The target was the bacterial cell division protein ZapA.

Target sequence: MKQSHLVTVLGREISVRSSAPVERVREIEGFVNARLREIGSALKSGDAQLVLALALLNTAEELLELRAAGERGASLDDRLQGMIARLEKV

Starting antibody Fv, numbered sequentially along each chain: VH: QVQLVESGGVVVQPGGSLRLSCAASGFTFSSSSMHWVRQAPGKGLEWVSLINTYGGSTHYSDSVKGRFTISRDNSKNSLYLQMNSLRTEDTALYYCAKGKLVELEVQGFDAWGQGTLVTVSS VL: QSVLTQPPSASGTPGQRVTISCSGSSANIGFGNVNWYQHLPGTAPKLLIYSNNKRPSGVPDRFSGSKSGTSASLAISGLQSEDEADYYCAANQLFEGRVFGGGTKLTVL

Predicted starting complex, target first:
Amino acid sequence: MKQSHLVTVLGREISVRSSAPVERVREIEGFVNARLREIGSALKSGDAQLVLALALLNTAEELLELRAAGERGASLDDRLQGMIARLEKV
Amino acid sequence: QVQLVESGGVVVQPGGSLRLSCAASGFTFSSSSMHWVRQAPGKGLEWVSLINTYGGSTHYSDSVKGRFTISRDNSKNSLYLQMNSLRTEDTALYYCAKGKLVELEVQGFDAWGQGTLVTVSS
Amino acid sequence: QSVLTQPPSASGTPGQRVTISCSGSSANIGFGNVNWYQHLPGTAPKLLIYSNNKRPSGVPDRFSGSKSGTSASLAISGLQSEDEADYYCAANQLFEGRVFGGGTKLTVL
């Protein structure tokens, strides 16, 4: 089920193993490279380590924000289900 | 025993199109990234394009982006380069080259063909 | 102009040591890995050095590569007449895949 894939990131071809479909791996490669290009274009020096660090921080911020939004949605749904249950007792 | 054989190079006019082929043998083609590299007359080597093992992840030099398309057919052990909107500066000997996977990264080209000559001339 | 800069020519006599430089930037050599190729016109290029300083099987140990900062060097010790060829450095290029140097024509006197 896991397969080896060659992905190109920052002009380097690396081998990764994943059970994800080829189409998903291609999508991830595209997303990562787009993020890195965006950050790299804002920098003057072309320092790949700095570009990678900033991309990681930026992606982590988005991930944590999405997790927090998901937790708020679940909490709201729990309150709504409780209200529905109380109304049905009447 | 690794062998790469390019074909399809001919004389074409500017603005024309041409498709190059590369037949591979002696290695597991589907496990290797493949590249095109060219050499214009009297000039050095120029990297043109790469394609990964599956799924069509492709990358191009700025000199050919939007005009050339790299592709592969793993069932036929074949690599292709579709060249459109050809210019006189595309005149070159075109090589097919195999990526060398070392541990987790491709580290250069360890097999090359003899090249196929493309001449773009009116 | 080539992204990686090599001297257009180099020369030496049999038995000497010759070095060929390759100058780049933080967007290629400073970031990625360097390969070297030997090219005899009329033949396919041959991989000489990969991963900055490693030799493929069949390449004599008188060929060596090194990398420091944004520059790389190919050294040929014990120069022989059959070493007369064109030599190219190549490196990863940030976002773009790979780039080659302009090549160095080595003449053995």
């Amino acid at each position: 089920m896991k397969q080896s894939h060659l992905v190109t990131v920052l002009g380097r071809e690396i081998s990764v193993r994943s059970s994800a479909p080829v189409e998903r791996v291609r999508e991830i490669e595209g997303f990562v490279n787009a993020r890195l290009r965006e950050i790299g274009s804002a920098l003057k020096s072309g320092d790949a380590q700095l570009v990678l660090a900033l991309a990681l921080l930026n992606t982590a911020e988005e991930l944590l924000e999405l997790r927090a939004a998901g937790e708020r949605g679940a909490s709201l749904d729990d309150r709504l289900q409780g209200m529905i249950a109380r109304l049905e007792k009447v | 025993q690794v062998q790469l054989v390019e074909s399809g190079g001919v004389v074409v006019q500017p603005g024309g199109s041409l498709r190059l082929s590369c037949a591979a043998s002696g290695f597991t083609f589907s496990s290797s990234s493949m590249h095109w590299v060219r050499q214009a007359p009297g000039k050095g080597l120029e990297w043109v394009s790469l394609i990964n093992t599956y799924g069509g992840s492709t990358h191009y030099s700025d000199s050919v982006k939007g005009r050339f398309t790299i592709s592969r057919d793993n069932s036929k052990n074949s690599l292709y380069l579709q060249m459109n909107s050809l210019r006189t500066e595309d005149t070159a000997l075109y090589y097919c080259a195999k990526g060398k996977l070392v541990e987790l990264e491709v580290q250069g080209f360890d097999a090359w063909g003899q090249g196929t000559l493309v001449t773009v001339s009116s | 102009q080539s992204v990686l800069t090599q001297p257009p020519s180099a020369s030496g006599t049999p038995g000497q040591r010759v070095t060929i430089s390759c100058s780049g930037s933080s967007a290629n050599i400073g970031f990625g890995n360097v390969n070297w190729y030997q090219h005899l016109p009329g033949t396919a290029p041959k991989l000489l050095i990969y991963s900055n300083n490693k030799r493929p099987s069949g390449v004599p140990d008188r060929f060596s590569g090194s990398k420091s900062g944004t520059s790389a060097s190919l050294a040929i010790s014990g120069l022989q007449s059959e070493d007369e060829a064109d030599y190219y450095c190549a490196a990863n290029q940030l976002f773009e895949g790979r780039v080659f140097g302009g090549g160095t024509k080595l003449t053995v006197l």

All structures and binding outcomes here were computed predictions, not laboratory measurements.

## Trial 1

Heavy-chain p.Ser33Gly came with light-chain p.Asn92Gln + p.Phe95Tyr. Ser33 had hydrogen-bonded to target Glu13 and Asn92 to target Gly11's backbone, while Phe95 lay against target Leu10, Leu36, Arg37 and Gly40.

Predicted binding was essentially unchanged, so the starting design remained the parent sequence. Both hydrogen bonds disappeared, perhaps offset by new ones to the backbone of target Leu6 and Leu10.

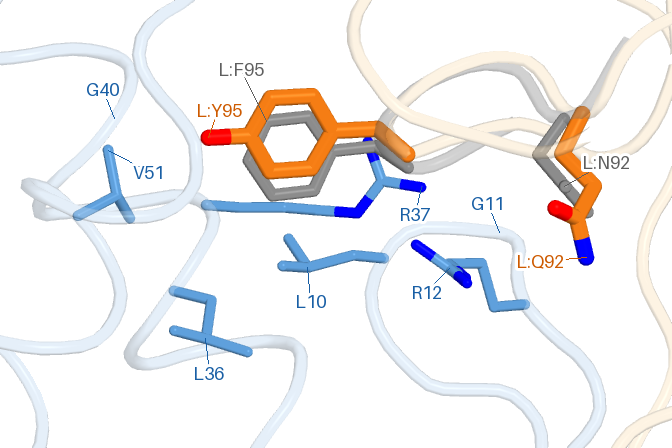
Light-chain p.Asn92Gln + p.Phe95Tyr near target Leu10, Gly11, Arg12 and Arg37, with old side chains gray, new ones orange and target residues blue. Only one of the repeated predictions is pictured each time, with dashes for its possible hydrogen bonds; the text counts only contacts that most of the models share.

## Trial 2

Heavy-chain p.Ser33Gln + light-chain p.Leu94Tyr replaced the serine bonded to target Glu13 and a leucine touching target Leu10 and Gly46.

The variant ranked lower. Gln33 met Glu13 without a hydrogen bond, heavy-chain His35 also lost its bond there, and Tyr94 touched target Leu10 and Ala48. Depriving a charged group of partners may have been costly.

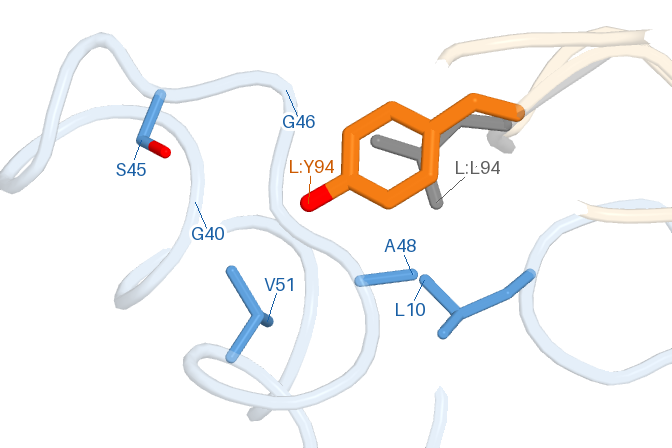
Light-chain p.Leu94Tyr beside target Leu10, Gly46 and Ala48.

## Trial 3

Next came heavy-chain p.Leu50Asn + p.Tyr54Val and light-chain p.Gly97Arg. Leu50 had rested against target Glu13, while Tyr54 and Gly97 only grazed target Val22 and Gly11, respectively.

This combination came out behind in the prediction. Asn50 hydrogen-bonded to Glu13, Val54 packed against Val22 and Arg97 reached target Thr8, gains that left the decline unexplained.

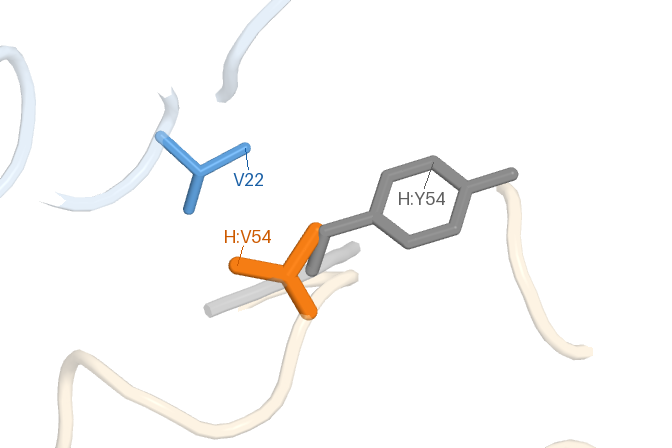
Heavy-chain p.Tyr54Val next to target Val22.

## Trial 4

Heavy-chain p.Asn52Leu + p.Leu104Gly accompanied light-chain p.Gln93Glu. Asn52 had bonded to target Leu6's backbone, Leu104 had paired backbones with target Ser15, and Gln93 had skimmed target Leu10 and Gly11.

Predicted binding was reduced. Gly104 kept the pairing and Leu52 packed more broadly, but the Leu6 bond was gone. That loss, or glycine's flexibility, may have outweighed a new salt bridge between light-chain Glu96 and target Arg37.

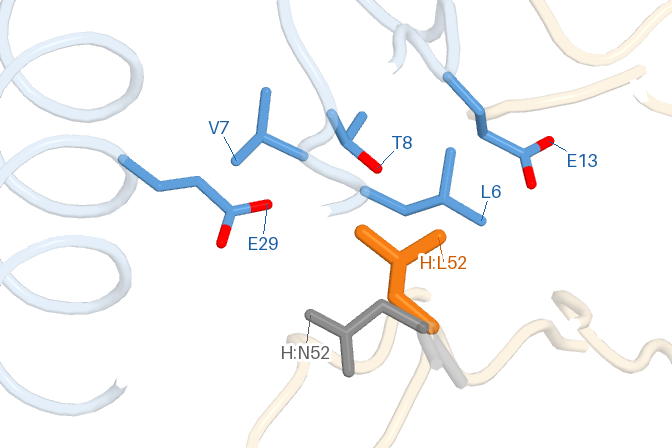
Heavy-chain p.Asn52Leu among target Leu6, Val7, Thr8 and Glu13.

## Trial 5

Heavy-chain p.Gly55Glu + p.Val106Asn changed a glycine brushing target Arg26 and a valine nestled against target Leu6 and Glu13.

The pair was predicted to bind more weakly. Glu55 formed no salt bridge, and Asn106 added a hydrogen bond to Glu13 but let go of Leu6. A nonpolar side chain probably suited that leucine better.

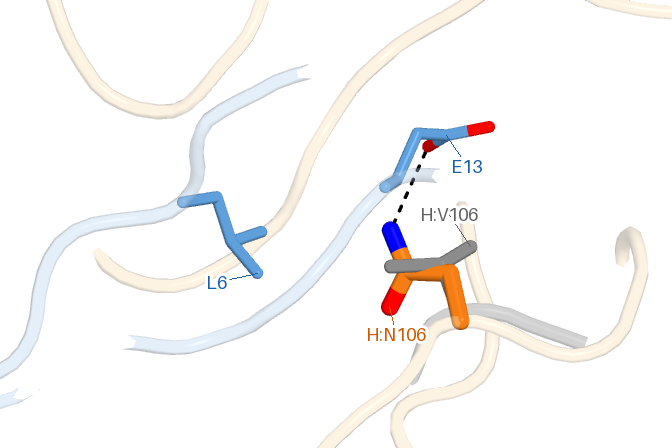
Heavy-chain p.Val106Asn with target Leu6 and Glu13.

## Trial 6

A lone mutation, light-chain p.Leu94Met, replaced the leucine touching target Leu10 and Gly46.

The design ranked higher and became the parent sequence. Met94 kept those contacts and added target Ala48, while light-chain Ser26 engaged target Gly46, Asp47 and Ala48. Flexible, unbranched methionine may have let the light chain settle against this stretch.

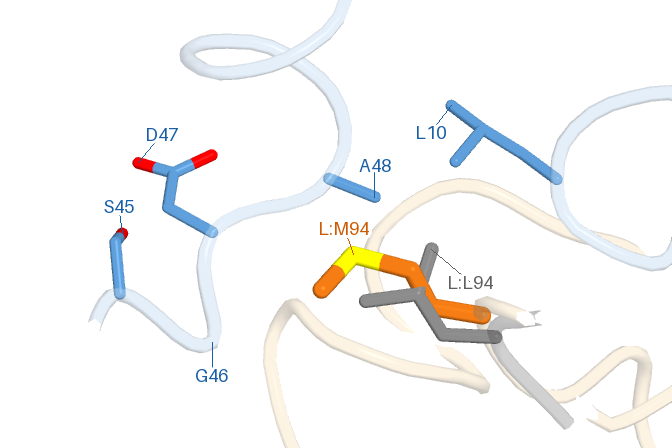
Light-chain p.Leu94Met near target Leu10, Gly46 and Ala48.

## Trial 7

Heavy-chain p.Thr53Val joined light-chain p.Ser26Asp + p.Phe95Gly. Thr53 had touched target Leu6, Ser26 had bonded to the backbone of target Gly46 and Ala48, and Phe95 had covered target Leu10, Leu36 and Arg37.

By the model, this variant was far less likely to bind. Val53 still touched Leu6, but Asp26 lost the backbone bonds and set a negative charge beside target Asp47, while Gly95 scarcely reached Leu10. Repulsion and lost hydrophobic packing were both plausible causes.

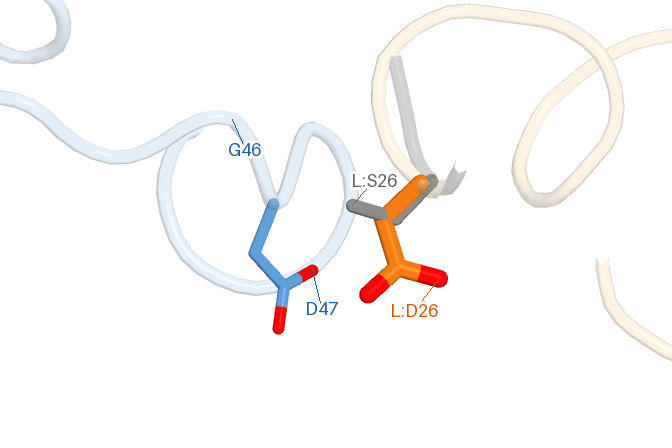
Light-chain p.Ser26Asp beside target Gly46 and Asp47.

## Trial 8

Heavy-chain p.Ser33Ile was combined with light-chain p.Gln93Asn + p.Arg98Val. In the parent sequence, Ser33 bonded to target Glu13, Arg98 only grazed it, and Gln93 skimmed target Leu10 and Gly11.

The result ranked far lower. The antibody could not be placed reliably, so its new contacts were unknown. Putting greasy side chains around Glu13's charge was one possible cause.

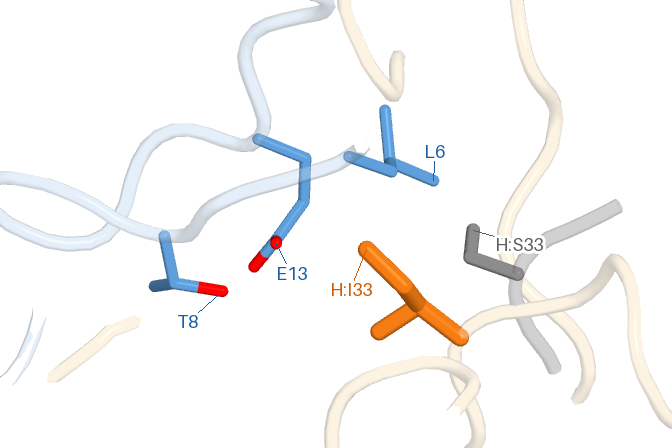
Heavy-chain p.Ser33Ile with target Leu6, Thr8 and Glu13.

## Trial 9

Heavy-chain p.Ser31Asp + p.Leu104Gly came with the light-chain reversion p.Met94Leu. Ser31 had lacked a stable contact, Leu104 had paired with target Ser15, and Met94 had touched target Leu10, Gly46 and Ala48.

Predicted binding fell. The mutated positions kept their contacts, but light-chain Ser26 and Ala27 lost some along target Gly46 to Ala48. This fitted a supporting role for methionine, although Gly104 could also have hurt.

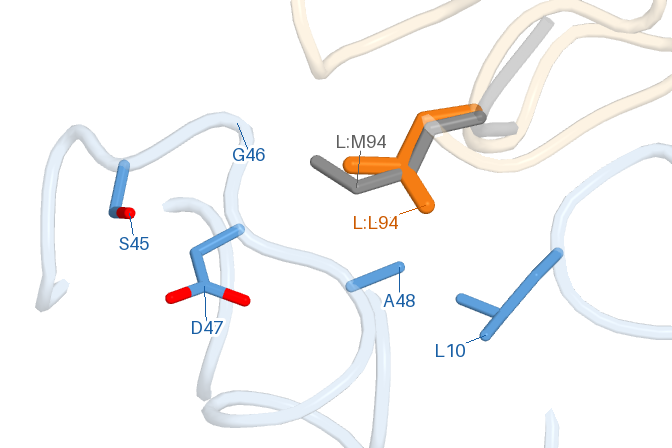
Light-chain p.Met94Leu near target Leu10, Gly46 and Ala48.

## Trial 10

This trial tested heavy-chain p.Leu50Phe + p.Leu104Tyr with light-chain p.Ser26Asn. The old residues had contacted target Glu13, Ser15, and Gly46 to Ala48, respectively.

It ranked below the parent sequence. Phe50 additionally reached target Thr8 and Tyr104 kept the backbone pairing, but Asn26 lost the Gly46 bond. Hydrogen bonds to target Gly11, Glu29 and Arg37 also broke, suggesting that added bulk shifted neighboring residues.

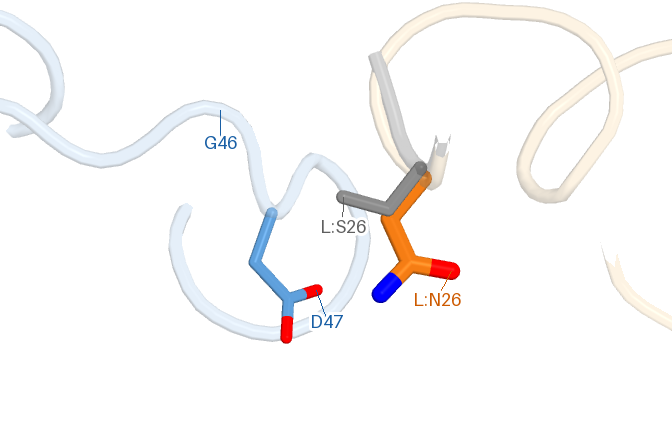
Light-chain p.Ser26Asn next to target Gly46 and Asp47.

## Trial 11

Heavy-chain p.Leu104Arg + light-chain p.Phe31Tyr altered the backbone partner of target Ser15 and a ring lying against target Leu10, Arg12 and Ala48.

Predicted binding improved, and both mutations were carried forward. Arg104 simply kept the pairing, whereas Tyr31 added a hydrogen bond to Leu10's backbone and packing against target Leu52. Its hydroxyl offered a plausible explanation, but neither mutation was tested alone.

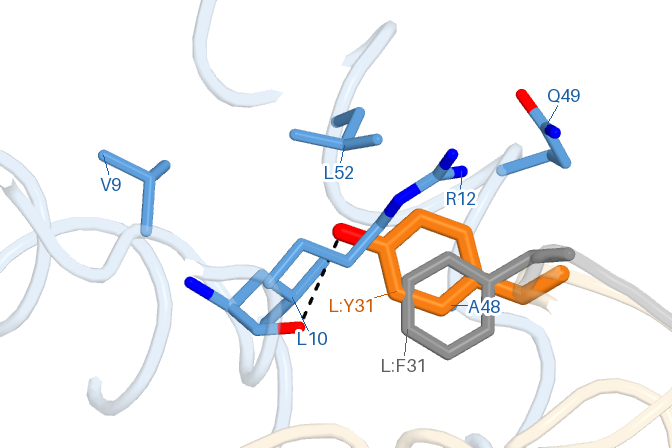
Light-chain p.Phe31Tyr among target Leu10, Arg12, Ala48 and Leu52.

## Trial 12

Heavy-chain p.Glu105Asp + light-chain p.Phe95Leu followed. Glu105 had formed a salt bridge with target Arg12 and packed against it and target Ile14. Phe95 had covered target Leu10, Leu36 and Arg37.

The pair came out far behind in the prediction. Asp105 kept the salt bridge without the packing, and Leu95 missed Leu36. Preserving charge and hydrophobicity was apparently not enough when reach shrank.

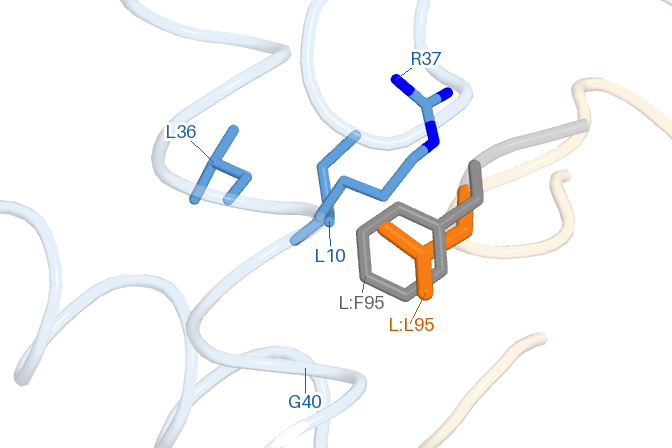
Light-chain p.Phe95Leu beside target Leu10, Leu36 and Arg37.

## Trial 13

The light chain received p.Tyr31Thr + p.Gly32Ala + p.Gly97Thr. Tyr31 had contacted target Leu10, Arg12, Ala48 and Leu52, while the glycines only brushed target Arg12 and Gly11.

Binding was predicted to be much weaker. Thr97 packed against Gly11, but Thr31, resting on target Ala48 and Gln49, gave up the Leu10 bond and most of the ring's packing. That loss probably contributed.

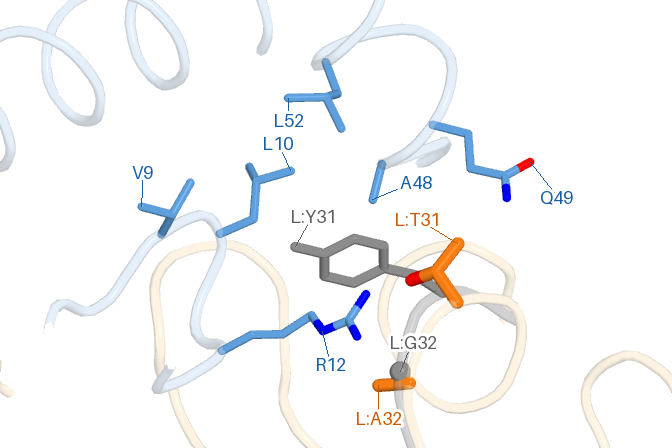
Light-chain p.Tyr31Thr + p.Gly32Ala near target Leu10, Arg12, Ala48 and Gln49.

## Trial 14

The heavy chain received p.Tyr54Gln + p.Gly55Asn + p.His59Tyr. Tyr54 had grazed target Ser4, Gly55 had made no lasting contact, and His59 had touched target Thr8 and bonded to target Glu29.

This design came out ahead in the prediction and became the parent sequence. Gln54 bonded to the backbone of target Ser4 and Leu6, Asn55 engaged target Arg26 and Glu29, and Tyr59 added a bond to target Asn33. The wider polar network likely helped, though no single mutation could be credited.

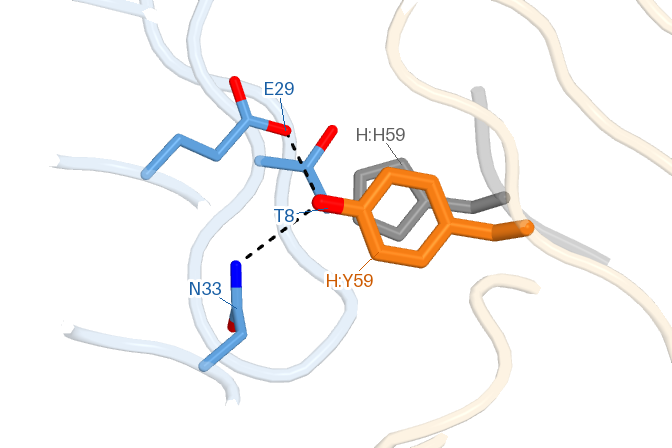
Heavy-chain p.His59Tyr with target Thr8, Glu29 and Asn33.

## Trial 15

Heavy-chain p.Glu105Ile replaced the glutamate that paired charges with target Arg12 and touched target Ile14.

The variant ranked lower. Ile105 made only glancing contacts, suggesting that the lost salt bridge and packing had mattered.

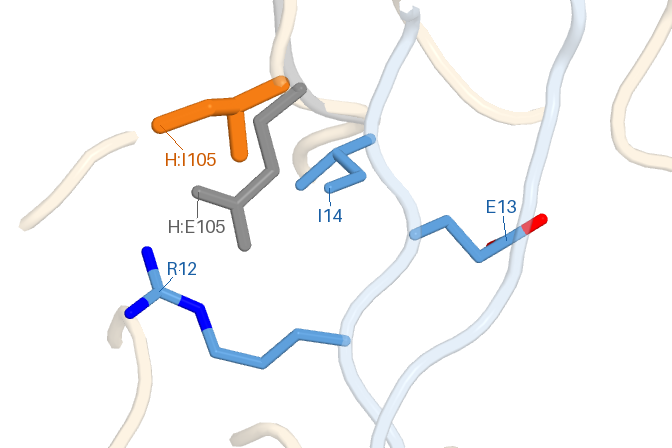
Heavy-chain p.Glu105Ile beside target Arg12, Glu13 and Ile14.

## What the predictions favored

The best design came from trial 14 and ranked far above the start. It carried heavy-chain p.Tyr54Gln + p.Gly55Asn + p.His59Tyr + p.Leu104Arg and light-chain p.Phe31Tyr + p.Leu94Met.

Final sequence: VH: QVQLVESGGVVVQPGGSLRLSCAASGFTFSSSSMHWVRQAPGKGLEWVSLINTQNGSTYYSDSVKGRFTISRDNSKNSLYLQMNSLRTEDTALYYCAKGKLVEREVQGFDAWGQGTLVTVSS VL: QSVLTQPPSASGTPGQRVTISCSGSSANIGYGNVNWYQHLPGTAPKLLIYSNNKRPSGVPDRFSGSKSGTSASLAISGLQSEDEADYYCAANQMFEGRVFGGGTKLTVL

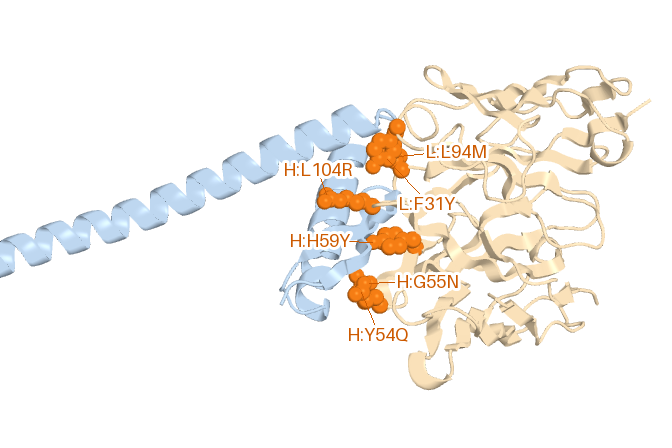
The final complex, with ZapA pale blue, the antibody pale orange and mutated side chains as orange spheres.

The confidently predicted interface centered on target Leu6 to Ser15. Around target Leu10, the predictions favored large, mostly nonpolar light-chain side chains: aromatic rings at 31 and 95, and methionine at 94. They also favored a long acid, heavy-chain Glu105, facing target Arg12, and polar partners such as heavy-chain Ser33 and light-chain Arg98 for target Glu13. Heavy-chain 104 and 106 supplied backbone pairing, with Val106 also covering target Leu6, while hydrogen-bonding side chains at heavy-chain 52, 54, 55 and 59 suited the neighboring strand and helix.

The changes to avoid, mostly inferred from combined mutations, were shrinking those rings, shortening or neutralizing Glu105, placing glycine at heavy-chain 104, putting an acid beside target Asp47, and replacing the polar neighbors of target Glu13 with hydrophobic ones.